Client: How does a binder grip a site where a few nonpolar side chains and a stretch of strand lie among charged residues, most of them positive? My target is Early nodulin-like protein 10 from Arabidopsis thaliana.

Target sequence: REILVGGKSNTWKAPESRDETLNQWSGRTRFKIGDSLLWKYNAENDSVLQVRQTDYERCDRSEPIRGYKDGHTNIELKRSGPFYFISGEEGHCQRGEKLRVVVLSPNHNRSVVDAPAPVNIVLSPNYNRSVAAAPLN

Starting minibinder: QSRYAAFFGPGGISYADLMRMKRRHEERKAARAKSEGDDEEDDEELKEQGEFLAEMRKDHLKYVKYMAALQ

Here is the predicted structure of the unmutated complex.
Amino acid sequence: REILVGGKSNTWKAPESRDETLNQWSGRTRFKIGDSLLWKYNAENDSVLQVRQTDYERCDRSEPIRGYKDGHTNIELKRSGPFYFISGEEGHCQRGEKLRVVVLSPNHNRSVVDAPAPVNIVLSPNYNRSVAAAPLN
Amino acid sequence: QSRYAAFFGPGGISYADLMRMKRRHEERKAARAKSEGDDEEDDEELKEQGEFLAEMRKDHLKYVKYMAALQ
Repeated sequence: REILVGGKSNTWKAPESRDETLNQWSGRTRFKIGDSLLWKYNAENDSVLQVRQTDYERCDRSEPIRGYKDGHTNIELKRSGPFYFISGEEGHCQRGEKLRVVVLSPNHNRSVVDAPAPVNIVLSPNYNRSVAAAPLN
Repeated sequence: QSRYAAFFGPGGISYADLMRMKRRHEERKAARAKSEGDDEEDDEELKEQGEFLAEMRKDHLKYVKYMAALQ
């Protein structure tokens, strides 16, 4: 399955606010192994770098795991876990042109749920609402 | 042709940048080789980065030959 980054065209760009955002879109989207991410952008003034978490946090473009500048970047998600992407253009990442994607693992019996108790969940007595967001699809 | 050819030229990656990336990659590989334990994600990232850098080196050579031929 191909998933267009941002859910629509023209979303890989430096936004006016860092908080509007591809990461809000990513947080609402479920990614599985075998999905592909698709970027569309003007290659004359943008690019896509896959980077390590620390480089994502610092907007460090100097040691990408992989880079693309073809205007139609397709990246297959071949493993579970977090993936980090930034623009390779100077200043774009600092202005919020970045994306974190979390790919869900298949639910195997070997991957037992040892998730800690929901101490980070807002301690609302309305527990029926917290069930609505099943983590697995 | 090569999906990496657009990285070179004005505003792109220099040869010095490529050499720095290769040096850092070799340092990470050496550190990983001294580390014990299972880290399949780090090993895959190192492999992917090595493949990327090898392809960029080939594309840089093609770019240099192309630019020389324009003179």

Consultant: It has to cover nonpolar surface while leaving the charges a partner or access to water. Every structure and outcome here is computed, reflecting predicted interface quality without experimental support.

At the start, the binder's loop sets Ala6 and Phe7 against target Lys69, with Phe7 also on target Gly67 and Tyr68. Its first helix meets target Arg52, Glu63 and Pro64. Its second lays Phe52 along the target strand from Ile65 to Gly67 and offers glutamates to nearby arginines. I call the best design so far the template, and every swap is made in that binder.

Client: What happens with Phe7 to His and Glu48 to Tyr?

Consultant: The pair is predicted to be very harmful. His7 gives up the phenyl ring's contacts and only grazes target Leu49. Tyr48 rests on target Arg66, which the glutamate merely brushes, and the binder shifts. A smaller, more polar ring may suit position 7 poorly, though neither swap is isolated.

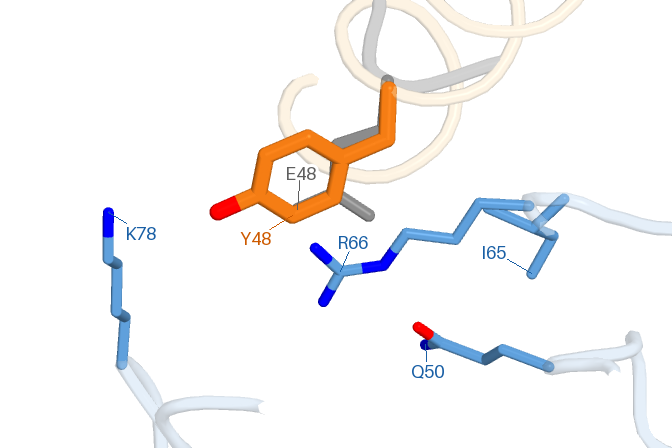
Glu48 to Tyr near target Gln50, Ile65 and Arg66, with the old side chain gray, the new one orange and target residues blue. Only one of the repeated predictions is pictured each time, with dashes for its possible hydrogen bonds; the text follows the consensus of the predictions, so the two can differ.

Client: And Glu45 to Asp with Tyr66 to Leu?

Consultant: This variant is predicted to be harmful. Glu45 forms salt bridges to target Arg52 and Arg79, whereas Asp45 keeps only the second, perhaps because it is a carbon shorter. The binder moves, and its Gln49 loses a hydrogen bond to target Arg52. Binder position 66 has no lasting target contact either way, but could still contribute.

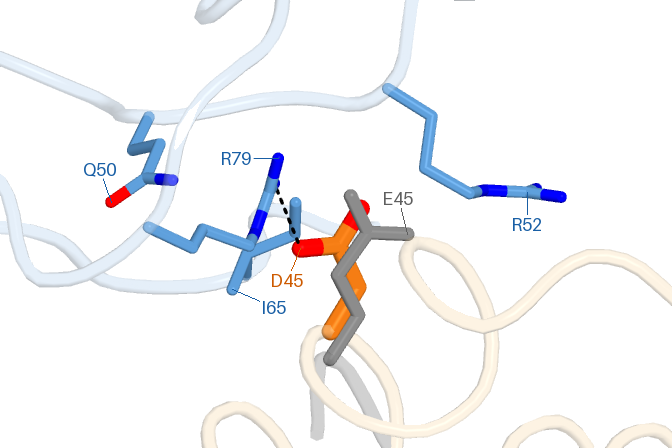
Glu45 to Asp beside target Arg52, Ile65 and Arg79.

Client: How about Phe7 to Ala and Arg28 to Asn?

Consultant: These are also predicted to be harmful. Neither new residue stays in touch with the target, so the ring's packing and Arg28's salt bridge to target Glu63 both disappear. In the shifted pose, binder Asp42 pairs with target Arg52, and Arg28's positive charge no longer crowds that arginine, but this apparently does not compensate.

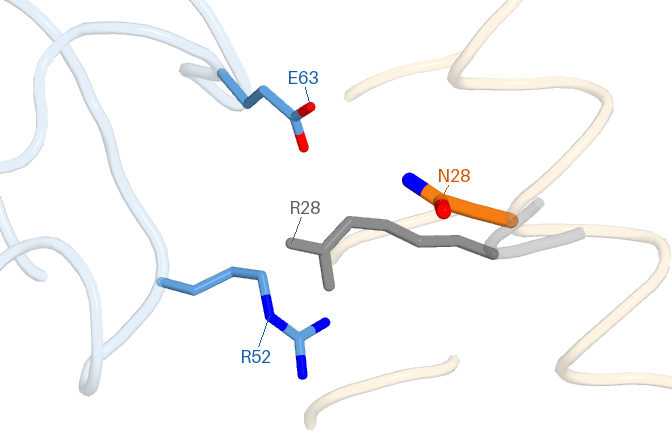
Arg28 to Asn with target Arg52 and Glu63.

Client: What of Arg24 to Lys, Glu44 to Trp and Gln49 to Trp?

Consultant: The prediction is that they are severely harmful. In the template, Arg24 pairs with target Glu63, Glu44 skims target Arg79, and Gln49 hydrogen-bonds to target Arg52 and the backbone of Glu63 and Pro64. A bulky indole at 49 might disrupt that network, but the variant cannot be placed reliably, so its contacts are unknown.

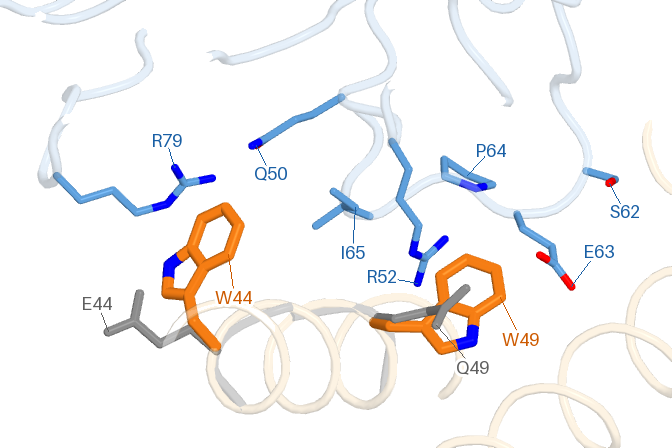
Gln49 to Trp and Glu44 to Trp near target Arg52, Pro64 and Arg79, with the old binder laid onto the new pose.

Client: Suppose we take Glu41 to Gln and Phe52 to Ser?

Consultant: That is predicted to be very harmful, leaving no trustworthy pose. Glutamine lacks the charge for Glu41's salt bridge to target Arg79, and serine is probably too small to cover the target strand as Phe52 does. Either loss could matter.

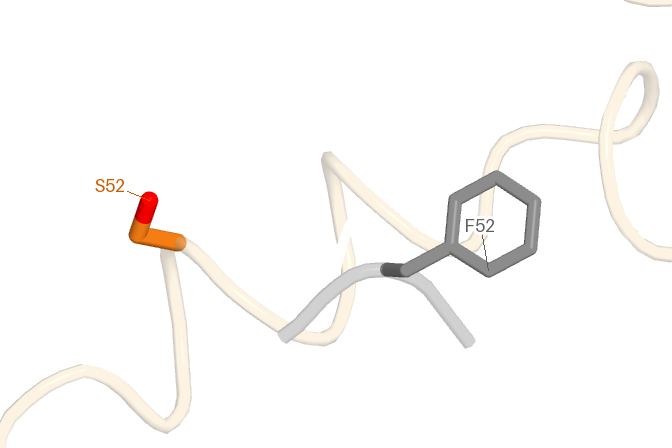
Phe52 to Ser, with the old binder overlaid on the new pose and no target residue near enough to draw.

Client: And Glu45 to Leu with Glu48 to Gln?

Consultant: They are predicted to be harmless, ranking about level, so the template stays. Leu45 still leans on target Ile65 without the two salt bridges, and Gln48 remains peripheral. Binder Arg24 gains a hydrogen bond to target Ser62, and binder Phe52 reaches target Pro64. The charge at 45 thus seems dispensable here, so a lost bridge alone hardly explains the Asp45 variant.

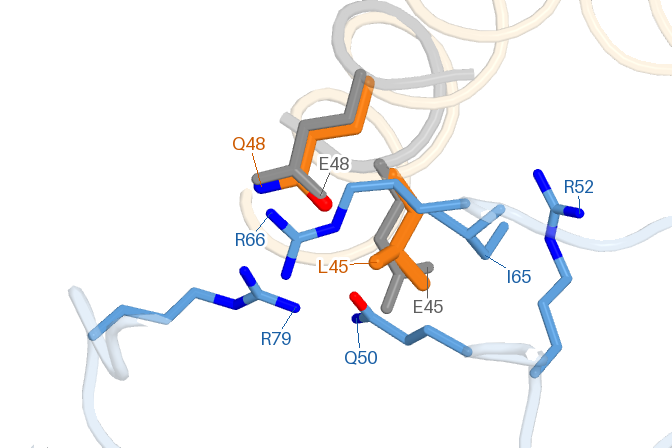
Glu45 to Leu and Glu48 to Gln among target Arg52, Ile65, Arg66 and Arg79.

Client: What about Arg3 to Lys, Glu45 to Asn and Phe52 to Trp?

Consultant: Together they are predicted to be helpful, and this variant becomes the template. Arg3 sits near the like charge of target Arg66, while Lys3 lies against target Tyr68 and Asp70. Asn45 drops the salt bridges but keeps target Ile65. Trp52 extends the ring's coverage to target Pro64. Less repulsion and a broader aromatic face are both plausible reasons.

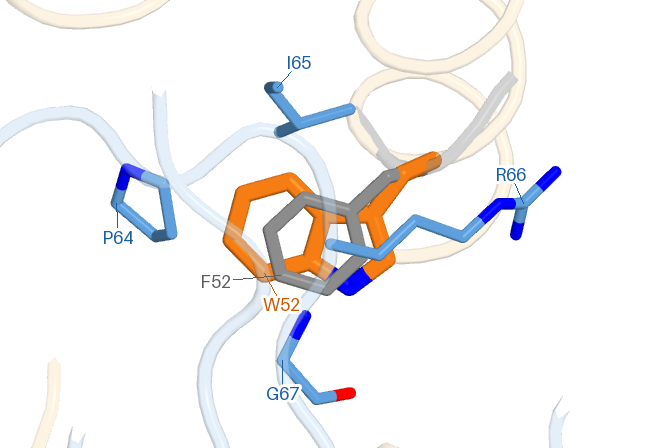
Phe52 to Trp over target Pro64 through Gly67, with the old binder superposed on the new pose.

Client: How does Glu41 to Ile fare?

Consultant: It is predicted to be harmless but no real gain, and is not kept. In this template Glu41 simply nestles against target Arg79 and Pro82, and isoleucine does likewise, suggesting that the acid matters little there.

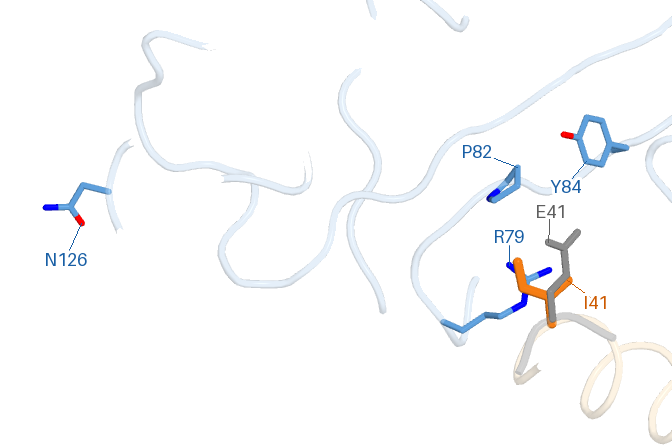
Glu41 to Ile near target Arg79, Pro82 and Tyr84.

Client: And Asp42 to Glu with Glu48 to Leu?

Consultant: This pair is predicted to be helpful, and both swaps enter the template. Asp42 scarcely reaches target Arg52, but the longer Glu42 forms a salt bridge with it. Leu48 turns a glancing contact into packing against target Ile65 and Arg66, although binder Trp52 loses Ile65. Leucine plausibly suits both isoleucine and the hydrocarbon stem of arginine, but the credit cannot be divided.

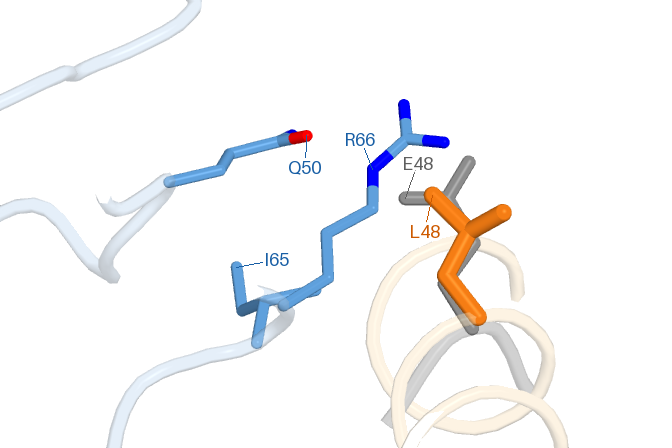
Glu48 to Leu beside target Gln50, Ile65 and Arg66.

Client: What does Ser2 to Ile do?

Consultant: It is predicted to be helpful and is carried forward. Neither residue holds a contact with the target, so direct contacts do not explain this. Binder Phe7 does gain target Leu49, possibly because the loop settles differently.

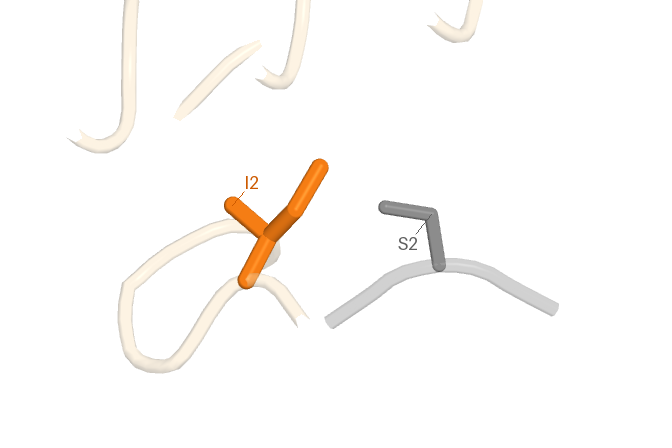
Ser2 to Ile, with the old binder laid onto the new pose and no target residue within drawing range.

Client: How about Ala6 to Gln, Phe7 to Glu and Trp52 to Asp?

Consultant: These are predicted to be strongly harmful, with no dependable placement. The template has Ala6 on target Lys69 and both rings around target Gly67, with Trp52 also hydrogen-bonding to that glycine's backbone. Acids in their place would likely lose the packing and be costly to bury.

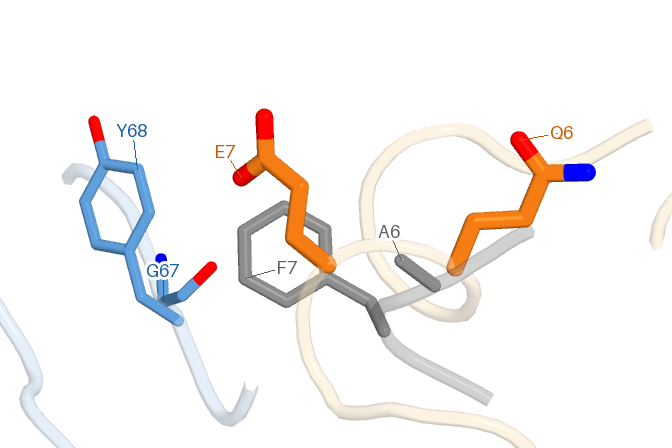
Phe7 to Glu and Ala6 to Gln near target Gly67 and Tyr68, with the old binder overlaid on the new pose.

Client: And Ala6 to Gly with Met21 to Leu?

Consultant: The predicted effect is very harmful. Gly6 lets go of target Lys69, and Leu21 meets target Glu63 where methionine meets Pro64. Binder Phe7 also comes off target Leu49, Gly67 and Tyr68. Glycine may loosen the loop, or branched leucine may seat the helix differently.

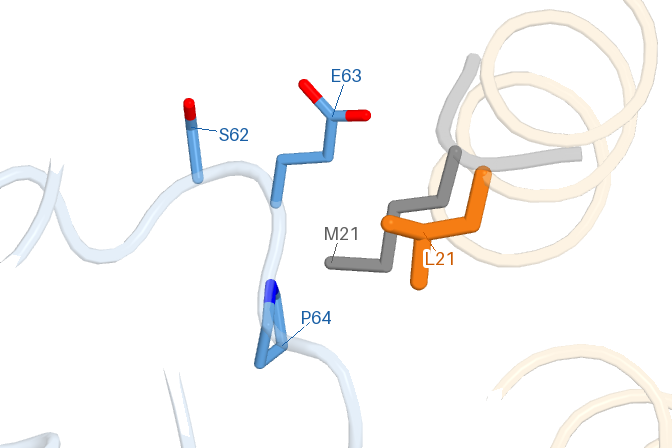
Met21 to Leu with target Ser62, Glu63 and Pro64.

Client: What of Ala6 to Lys, Asn45 to Leu and Trp52 to Tyr?

Consultant: This set is predicted to be highly harmful, and its pose is too uncertain to read. Lys6 would bring a positive charge toward target Lys69, and tyrosine may not reproduce the indole's bond to target Gly67. Leu45, replacing a contact with target Ile65, is less suspect, since an earlier variant tolerates it.

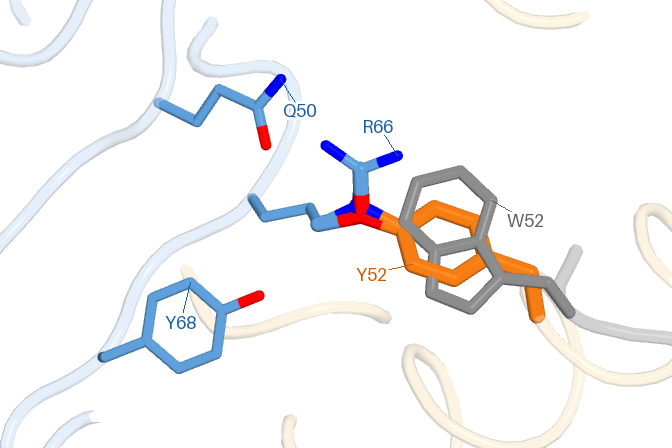
Trp52 to Tyr with target Gln50, Arg66 and Tyr68, the old binder superposed on the new pose.

Client: Suppose the swaps are Ala6 to Gly, Arg24 to Lys and Asn45 to Asp?

Consultant: They are predicted to be harmful. Gly6 only brushes target Lys69. Lys24 still touches target Glu63 and hydrogen-bonds to target Ser62, but lacks arginine's salt bridge, while binder Arg20 loses its hold on that serine. Asp45 stays on target Ile65. Several small losses may be adding up.

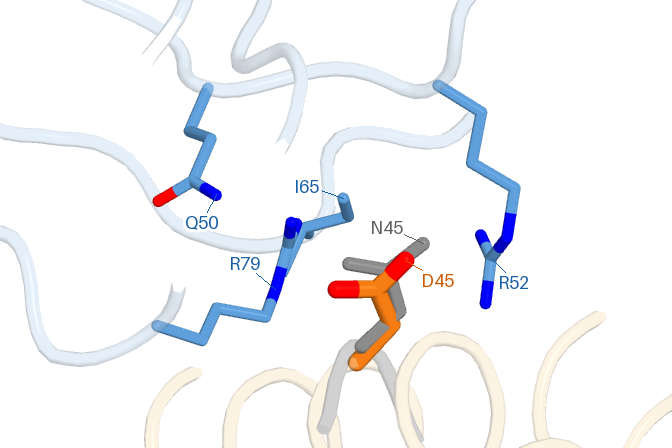
Asn45 to Asp among target Arg52, Ile65 and Arg79.

Client: And Phe7 to Ala, Arg24 to Tyr and Trp52 to Met?

Consultant: That combination is predicted to be very harmful, giving no credible pose. It removes both rings around target Gly67 and the charge that pairs with target Glu63, probably weakening the loop's and both helices' contacts at once.

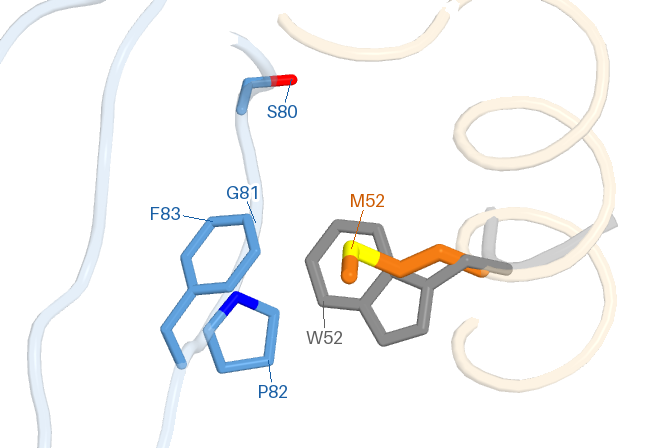
Trp52 to Met near target Ser80 through Phe83, with the old binder laid onto the new pose.

Client: What about Met21 to Gln, Arg28 to Ala and Gln49 to Asp?

Consultant: They are predicted to be severely harmful, and the binder's position is unresolved. Gln21 is a more polar partner for target Pro64, Ala28 cannot pair with target Glu63, and Asp49 lacks the amide that donates a hydrogen bond to the target backbone. Any of these could be responsible.

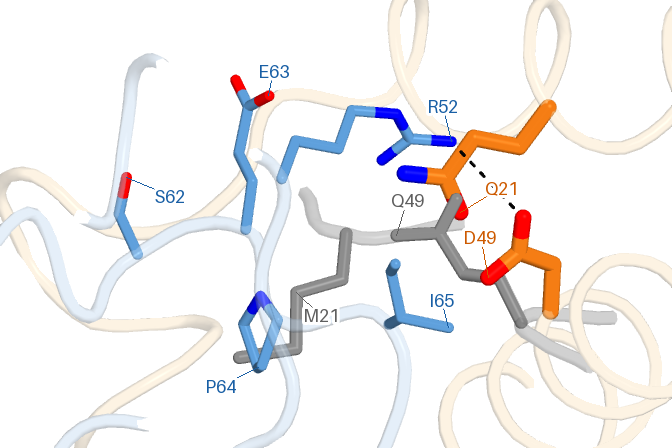
Gln49 to Asp and Met21 to Gln with target Arg52 and Ser62 through Ile65.

Client: Which design ranks highest overall?

Consultant: The template carrying Ile2, Lys3, Glu42, Asn45, Leu48 and Trp52. It ranks far above the start, with a confidently predicted interface.

Its sequence: QIKYAAFFGPGGISYADLMRMKRRHEERKAARAKSEGDDEEEDENLKLQGEWLAEMRKDHLKYVKYMAALQ

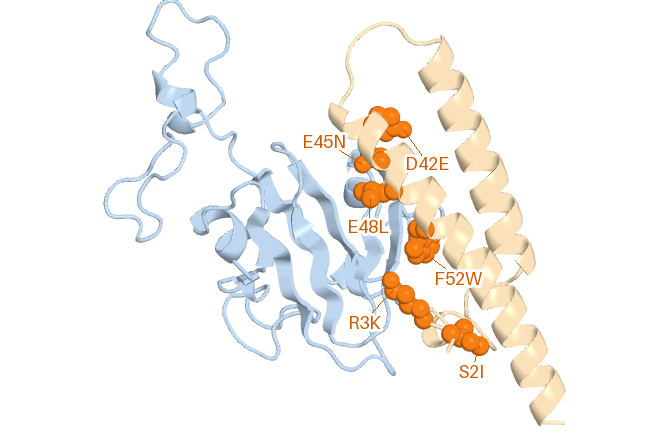
The whole final complex, target pale blue and binder pale orange, with side chains that differ from the start as orange spheres.

Client: So what does this target want from a binder?

Consultant: The predictions favor two aromatics, Phe7 and Trp52, around target Gly67, whose lack of a side chain likely lets rings approach the strand. Around them they favor small Ala6 on target Lys69, Met21 on target Pro64, and nonpolar Leu48 on target Ile65 and Arg66. Ile2 appears to help indirectly.

Among polar contacts, they favor Arg24 and Arg28 facing target Glu63, Glu42 reaching target Arg52, Glu44 pairing with target Arg79, and the Gln49 amide linking target Arg52 to the Pro64 backbone. Binder positions 41 and 45 seem not to need a charge.

They disfavor variants that shrink the aromatics or make them polar, replace Ala6, or disturb the arginines and Gln49. Those warnings come from combined swaps, so each is less certain for any single position.